The target was a hemerythrin domain-containing protein from Rhodoferax sp.

Target sequence: MIDHHHEEERDLFPAVLAASSPGAEYDKVQRIVNRLTAEHREIEAIWRELEPAVHQLAKRKPATIDGVAVASLVQKYQAHAQFEEETFLPLSALILGRRDGKMALLGLALHMRHVLRAAKRGLRRS

Starting minibinder sequence: DRFRRLLFRQLRGFRRVRRFFRRRIRRTRSRRTRARLRAMKYEAEIIYIEAFLEILLEYANNQ

In silico complex, binder last:
Amino acid sequence: MIDHHHEEERDLFPAVLAASSPGAEYDKVQRIVNRLTAEHREIEAIWRELEPAVHQLAKRKPATIDGVAVASLVQKYQAHAQFEEETFLPLSALILGRRDGKMALLGLALHMRHVLRAAKRGLRRS
Amino acid sequence: DRFRRLLFRQLRGFRRVRRFFRRRIRRTRSRRTRARLRAMKYEAEIIYIEAFLEILLEYANNQ
Repeated sequence: MIDHHHEEERDLFPAVLAASSPGAEYDKVQRIVNRLTAEHREIEAIWRELEPAVHQLAKRKPATIDGVAVASLVQKYQAHAQFEEETFLPLSALILGRRDGKMALLGLALHMRHVLRAAKRGLRRS
Repeated sequence: DRFRRLLFRQLRGFRRVRRFFRRRIRRTRSRRTRARLRAMKYEAEIIYIEAFLEILLEYANNQ
């Protein structure tokens, strides 16, 4: 999770800003990446509280997960991801590769959502 | 142990997607095309993170 945010901030945000037209488009992208960066810090703070217990479970050790913290993290991440998917990622596709990038992002996103829904249905079979 | 299997499956898928895009990005010389691939990588990662968090929430609700 933290690597995901840091890679976006280090690599993606600067690339989109550099490709943005000066003026209104650049200013809009800057406001969006500032908001996303602030949201990353909030999400990471909650994740840091949960990470030790999650790590123990991954090692096949007993651990209790703070359900209130997880619920808060899910809510915040879903809102964050929705903003990215509705606003930032379409704008980035437009700026970076207006014809080919937009279609590739949509196709990949739809495929991955299908895989995710199938994985969630599999949770009920056990 | 069902939870652990689902968690590992999501983590493995997440790592696989990151490796796929890193490999493609490394082979691409165009700065703009690399940036497009990074955006695609980021969107795919969001999907896996959401799935991982939902599994964790289900575990927390049933522990």

All structures and outcomes reported here were predicted by computation, and none was verified by measurement.

The first trial made the binder edits Arg38→Ala and Ala60→Phe, and was predicted to bind far worse than the starting design, which remained the incumbent. Both positions lay in the binder's second helix. Ala38 gave up a salt bridge to target Asp11, while Phe60 kept the contact with target Ile65 and added Gly67. The binder shifted, possibly to accommodate the larger ring, although the two effects could not be separated.

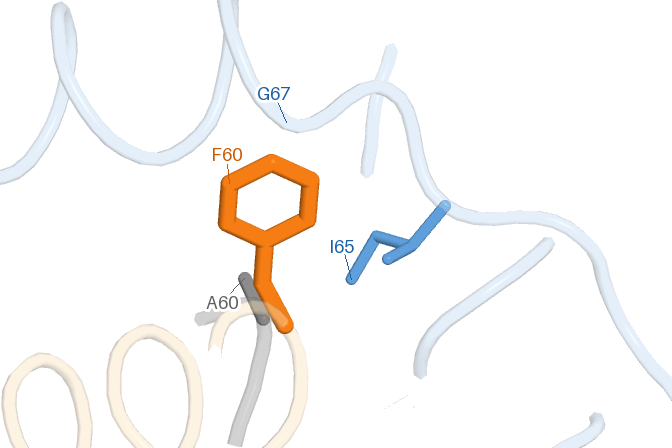
Ala60→Phe is shown with the old side chain in gray, the new one in orange and target Ile65 and Gly67 in blue. Only one of the repeated predictions is pictured each time, with dashes for its possible hydrogen bonds; some don't hold up in repeat predictions, and the text doesn't count them.

Trial 2, Glu45→Tyr with Tyr59→Leu, underperformed in silico. Tyr45 removed a negative charge near target Glu7 and still rested against target His4, but no longer hydrogen-bonded to it. Leu59 only grazed target Leu57 and Ile65 and had no hydroxyl to bond with the backbone of target Ala63. These losses may have outweighed the relief of repulsion.

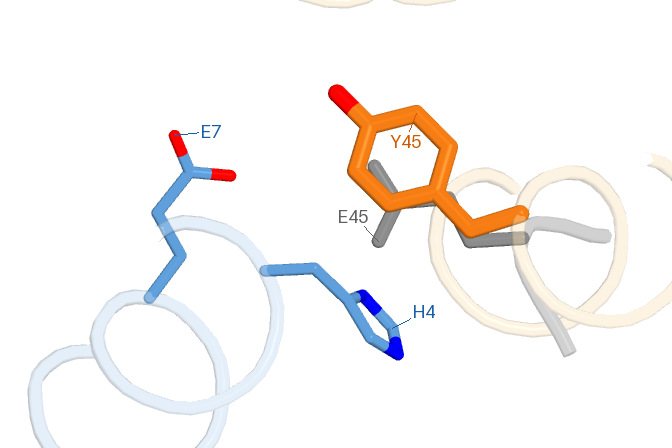
Glu45→Tyr is shown beside target His4 and Glu7.

Trial 3 combined Phe8→Ile, Ile46→Leu and Ile47→Arg; predicted binding was essentially unchanged, and the edits were not kept. Leu46 extended the contact with target Glu84 to Tyr77 and Ala81. Arg47 exchanged packing against target Ala109 and Met112 for a salt bridge to Glu85, but lay near the positive target Lys120. In the first helix, Ile8 scarcely reached target Ala58. Gains and losses appeared to cancel.

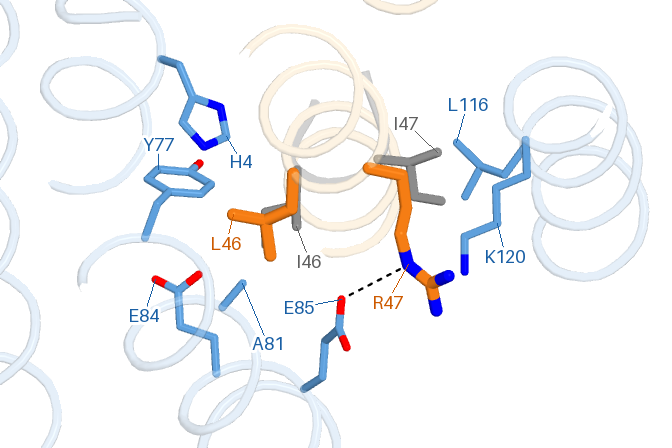
Ile46→Leu and Ile47→Arg appear with target Tyr77, Ala81, Glu84, Glu85 and Lys120.

In trial 4, Phe8→Tyr, Ala35→Arg and Leu56→Met were strongly disfavored by the calculation. Tyr8 stayed against target Ala58, and Arg35 touched target Ala15 as well as Leu96. Met56 left target Ile65 and reached Trp47 and Leu50, while binder Arg32 lost its hydrogen bond to the backbone of target Ile95. These modest changes did not readily explain so large a decline.

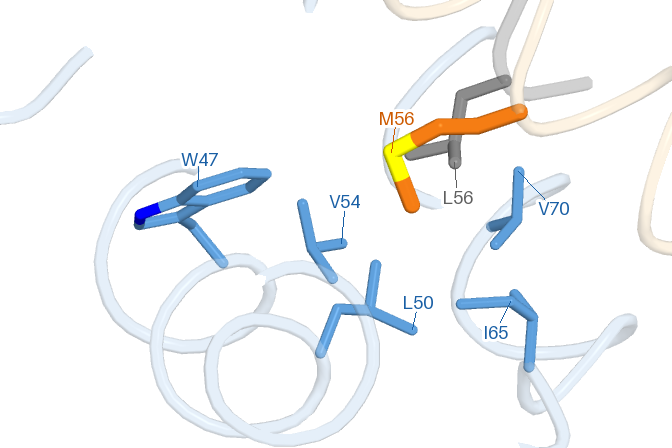
Leu56→Met is drawn among target Trp47, Leu50, Val54, Ile65 and Val70.

The edits of trial 5, Arg22→Leu, Ile46→Phe and Leu57→Trp, were expected to reduce affinity greatly. Leu22 removed a salt bridge from the first helix to target Glu7. Trp57 touched only target Val70, where leucine had also covered Ala71 and Val74. Phe46 spread over target Tyr77, Ala81, Glu84 and Glu85, but nearby binder Tyr42 lost its hydrogen bond to that Glu84. Lost charge pairing and excess bulk were both plausible causes.

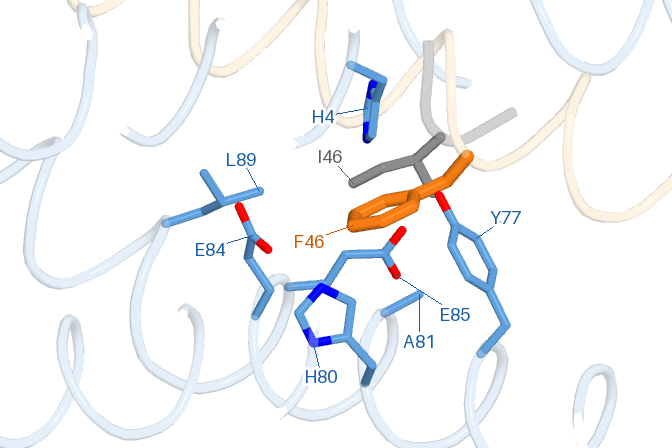
Ile46→Phe is shown with target Tyr77, Ala81, Glu84 and Glu85.

Trial 6 introduced Arg2→Phe, Glu50→Asp and Ala60→Asn, and was predicted to bind much more weakly. Phe2 lost the arginine's hydrogen bonds to target Leu123 and Ser126. The shorter Asp50 merely brushed target Tyr77, and the polar Asn60 had little contact with target Ile65. Binder Leu56 and Gln63 also lost interactions with Ile65, suggesting that the end of the second helix had loosened.

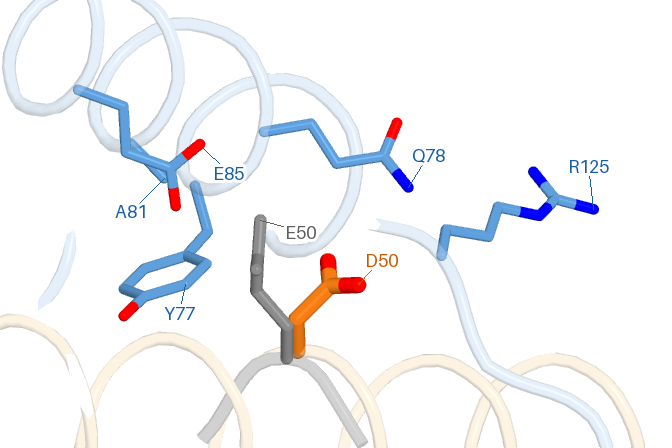
Glu50→Asp appears alongside target Tyr77, Gln78 and Glu85.

With Arg32→Lys, Ala39→Gly and Leu53→Val, trial 7 was predicted to bind worse. Lys32 did not reproduce the hydrogen bonds to the backbone of target Ile95 and Leu96, and sat near the like-charged target Arg99. Gly39 largely lost target Leu12, and Val53 lost target Met1 and Tyr77 while gaining Val74. The smaller side chains probably filled the interface less well, and both are also poorer helix formers.

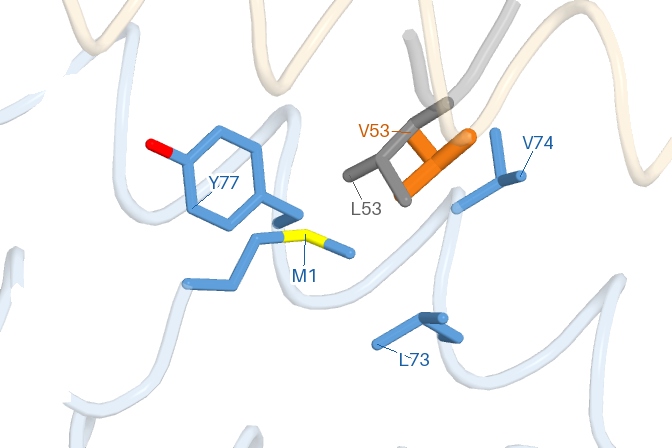
Leu53→Val is drawn with target Met1, Leu73, Val74 and Tyr77.

Trial 8 paired Ala39→Tyr with Tyr42→Glu and was disfavored by the calculation. Binder Tyr42 had packed broadly and hydrogen-bonded to target Glu8, His40 and Glu84. Glutamate instead placed a negative charge beside those same carboxylates, a likely source of repulsion. Tyr39 contacted target Leu89, Ala93 and Met103 in place of Leu12, and the binder moved.

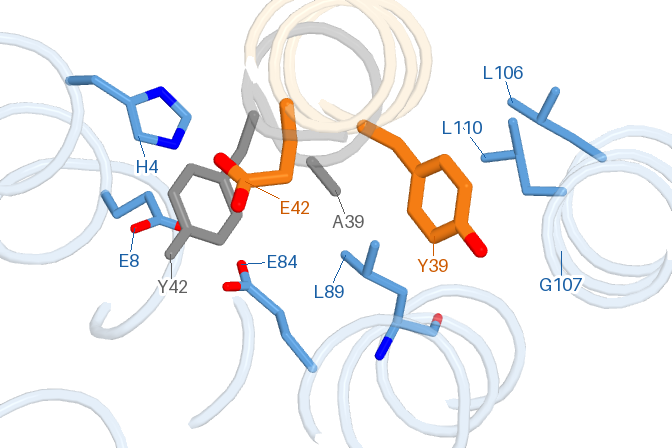
Tyr42→Glu and Ala39→Tyr are shown with target His4, Glu8, Glu84 and Leu89.

In trial 9, Leu6→Met and Glu45→Arg were expected to reduce affinity. Arg45 formed salt bridges with target Glu7 and Glu8, but the binder shifted and its Arg22 lost the bridge to Glu7. Met6 also lost contact with target Leu123. The added positive charge may therefore have competed with an existing pairing at this acidic patch.

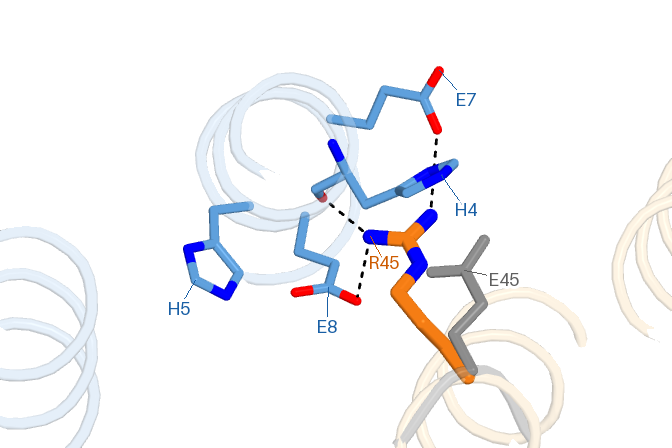
Glu45→Arg appears next to target His4, Glu7 and Glu8.

Trial 10, Arg4→Thr with Glu45→Gln, performed on a par with the incumbent in silico and was not carried forward. Thr4 still lay against target Arg60, and Gln45 preserved the packing and hydrogen bond with target His4 without the negative charge. Any benefit may have been offset as the binder repositioned and its Arg22 again parted from target Glu7.

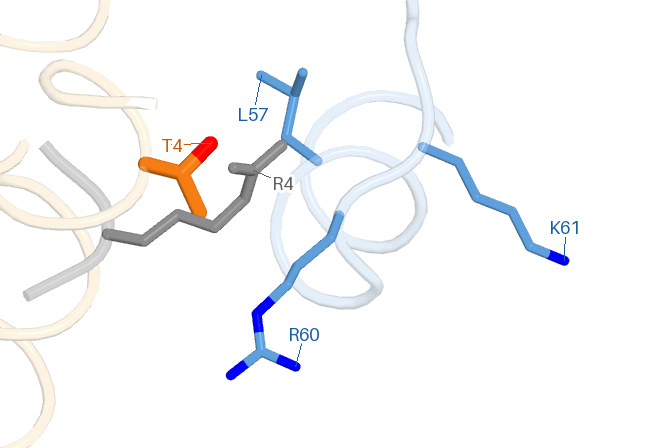
Arg4→Thr is shown near target Leu57, Arg60 and Lys61.

Trial 11 carried Arg38→Gln, Tyr48→Ser and Leu57→Pro, and underperformed by a wide margin in silico. Gln38 touched target Asp11 without a salt bridge, and Ser48 no longer reached target Met112. Pro57 retained target Val70 and Val74 but lost Ala71. Because proline cannot donate a backbone hydrogen bond, it may also have disturbed the second helix.

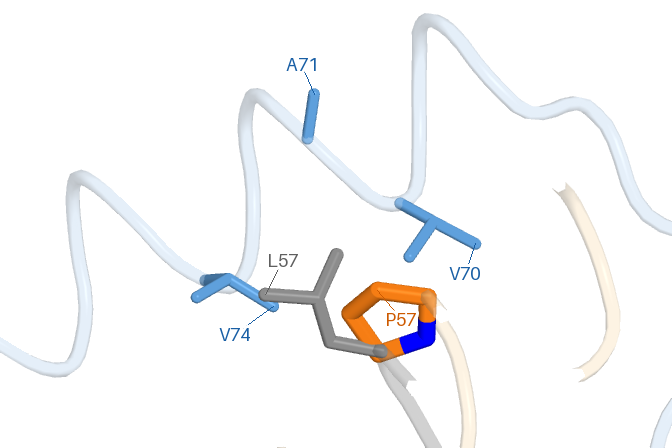
Leu57→Pro is drawn beside target Val70, Ala71 and Val74.

Arg38→Lys, Met40→Leu and Glu43→Leu, in trial 12, gave a design predicted to bind more weakly. Lys38 kept the positive charge yet hardly met target Asp11, and Leu40 lost the methionine's packing against target Leu105 and Leu108. Leu43 added contacts with target Glu85 and Leu110, which apparently did not compensate in the shifted complex.

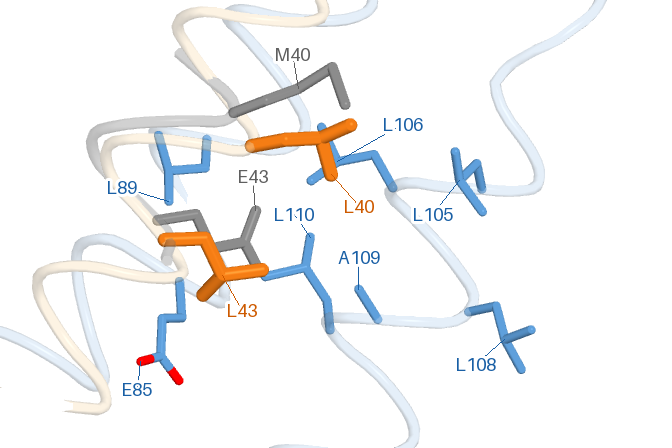
Glu43→Leu and Met40→Leu appear with target Glu85, Leu89, Leu105, Leu108 and Leu110.

Trial 13 paired Phe14→Tyr with Ile47→Arg and outperformed the starting design in silico, becoming the incumbent. Phe14 had made no lasting contact, whereas Tyr14 hydrogen-bonded to target Asp3, and binder Arg18, a turn away, gained a salt bridge to the same residue. Arg47 gave up the isoleucine's hydrophobic contacts and found no stable partner. The tyrosine thus seemed the likelier contributor, although it was not tested alone.

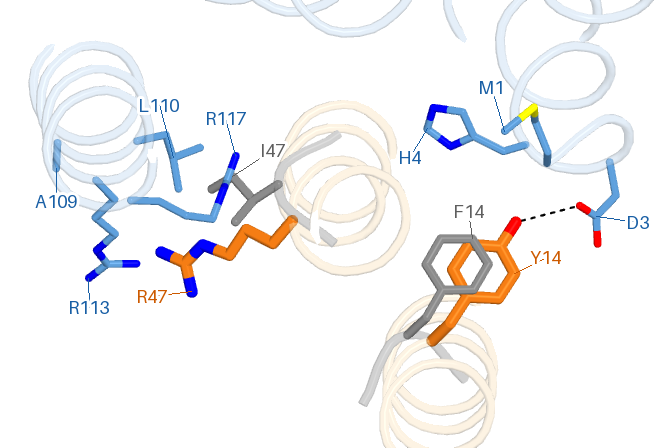
Ile47→Arg and Phe14→Tyr are shown with target Met1, Asp3, His4, Ala109 and Arg113.

Trial 14 added Arg22→Val, Arg32→Met and Glu54→Asp to the new incumbent and was predicted to bind far worse. Val22 lost the salt bridge to target Glu7, and the links from binder Tyr14 and Arg18 to target Asp3 also disappeared. Met32 traded target Ile95 and Leu96 for Ala19, while Asp54 lost the glutamate's hydrogen bond to target Gln78. The decline plausibly reflected this loss of polar contacts along both helices.

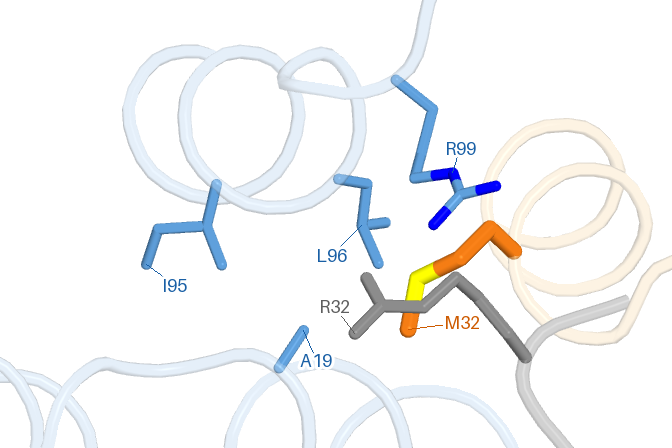
Arg32→Met is drawn with target Ala19, Ile95, Leu96 and Arg99.

In trial 15, Ala35→Gly, Glu50→Tyr and Glu58→Asp were disfavored by the calculation. Gly35 lacked the methyl group that had rested on target Leu96, and position 58 had no steady partner before or after. Tyr50 touched target Gln78 as well as Tyr77, but binder Tyr42 lost its hydrogen bonds to target Glu8 and Glu84. Either the ring or the flexible glycine may have altered how the helix sat.

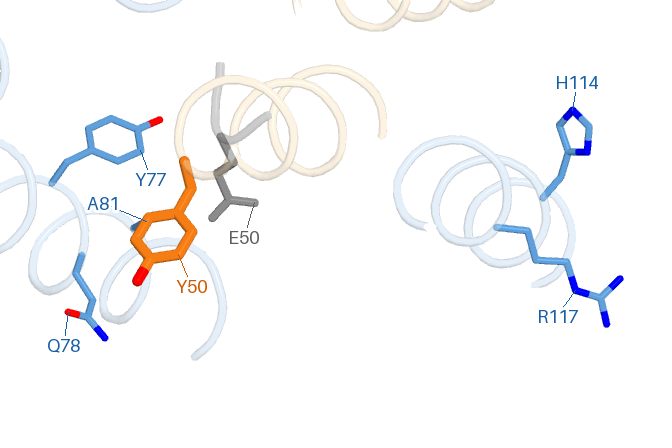
Glu50→Tyr appears beside target Tyr77, Gln78 and Ala81.

Trial 16 made the edits Met40→Ser, Arg47→Met and Glu54→Asp, which were expected to reduce affinity. Positions 40 and 47 had no persistent target contact in either the incumbent or the variant. Asp54 again failed to hydrogen-bond to target Gln78, presumably because it was too short. Binder Tyr42 also lost its bonds to target Glu8 and Glu84, so the cause remained uncertain.

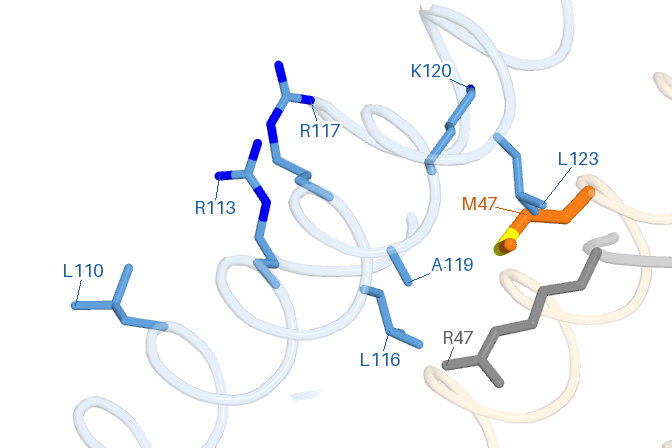
Arg47→Met is shown with target Leu110, Arg113, Leu116 and Arg117.

With Arg4→Ile, Ile49→Thr and Glu50→Ala, trial 17 was predicted to bind more tightly and replaced the incumbent. Ile4 removed a positive charge near target Arg60 and settled against target Leu57. Thr49 hydrogen-bonded to the backbone of target Met1, and both it and the small Ala50 maintained contact with target Tyr77. As the binder shifted, its Leu11 and Tyr14 also engaged Met1, suggesting that the edits together improved the fit around the target's N-terminus.

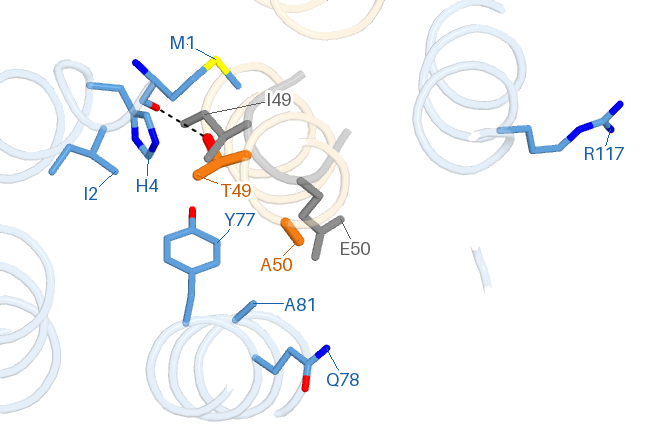
Ile49→Thr and Glu50→Ala are drawn with target Met1, His4, Tyr77 and Gln78.

Trial 18 introduced Arg38→Ile, Ile46→Leu and Leu53→Phe, which were expected to enhance affinity and were retained. Leu46 added target Tyr77 to its contacts with Ala81 and Glu84. Phe53 met the same target Trp47, Leu73 and Tyr77 as leucine had, and its ring may have suited this aromatic patch better. Binder Tyr14 exchanged its bond to the side chain of target Asp3 for bonds to the backbone of Asp3 and His4. Ile38 abandoned the salt bridge to target Asp11, which was evidently dispensable here.

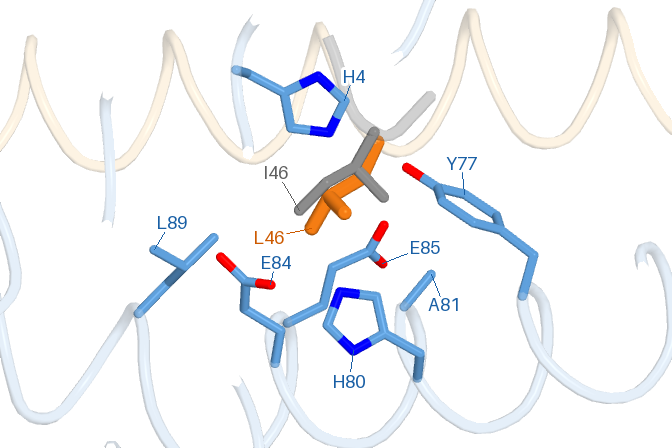
Ile46→Leu appears with target Tyr77, His80, Ala81 and Glu84.

The design from trial 18 was the best overall and was predicted to bind far better than the starting design, with a confidently modelled interface. It carried Arg4→Ile, Phe14→Tyr, Arg38→Ile, Ile46→Leu, Ile47→Arg, Ile49→Thr, Glu50→Ala and Leu53→Phe.

Final sequence: DRFIRLLFRQLRGYRRVRRFFRRRIRRTRSRRTRARLIAMKYEAELRYTAAFFEILLEYANNQ

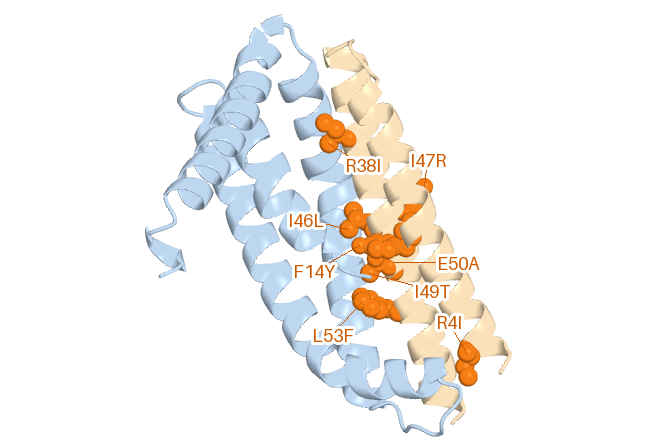
The whole final complex is shown with the target in pale blue, the binder in pale orange and the side chains that differ from the start as orange spheres.

Because every trial combined edits, the preferences at single positions were inferred. The predictions favored a largely hydrophobic face on the binder's second helix: Leu46, a small Ala50 and an aromatic Phe53 around target Tyr77, followed by Leu56, Leu57, Tyr59 and Ala60 over the patch containing target Ile65 and Val70. Binder Tyr42 covered target His4, Glu8, Leu12 and Leu89, and a nonpolar Ile4 from the first helix met target Leu57. Among polar groups, the predictions favored hydroxyl-bearing Tyr14 and Thr49 at the target's N-terminal backbone, positive Arg18, Arg22 and Lys41 around target Glu7, and a glutamate at 54 long enough to reach target Gln78. Arg47 paired with target Glu85 in the final model.

The calculation disfavored designs that removed binder Arg22 or Arg32, put a negative charge at 42, shortened Leu53 or Glu54, or replaced the alanines at 35, 39 or 60. The same held for designs with tyrosine or arginine at 45, phenylalanine at 46, aspartate or tyrosine at 50, and tryptophan or proline at 57. Overall, the predictions favored hydrophobic side chains matched in size to their sites, together with hydrogen-bond donors and positive charges around the target's acidic N-terminal segment.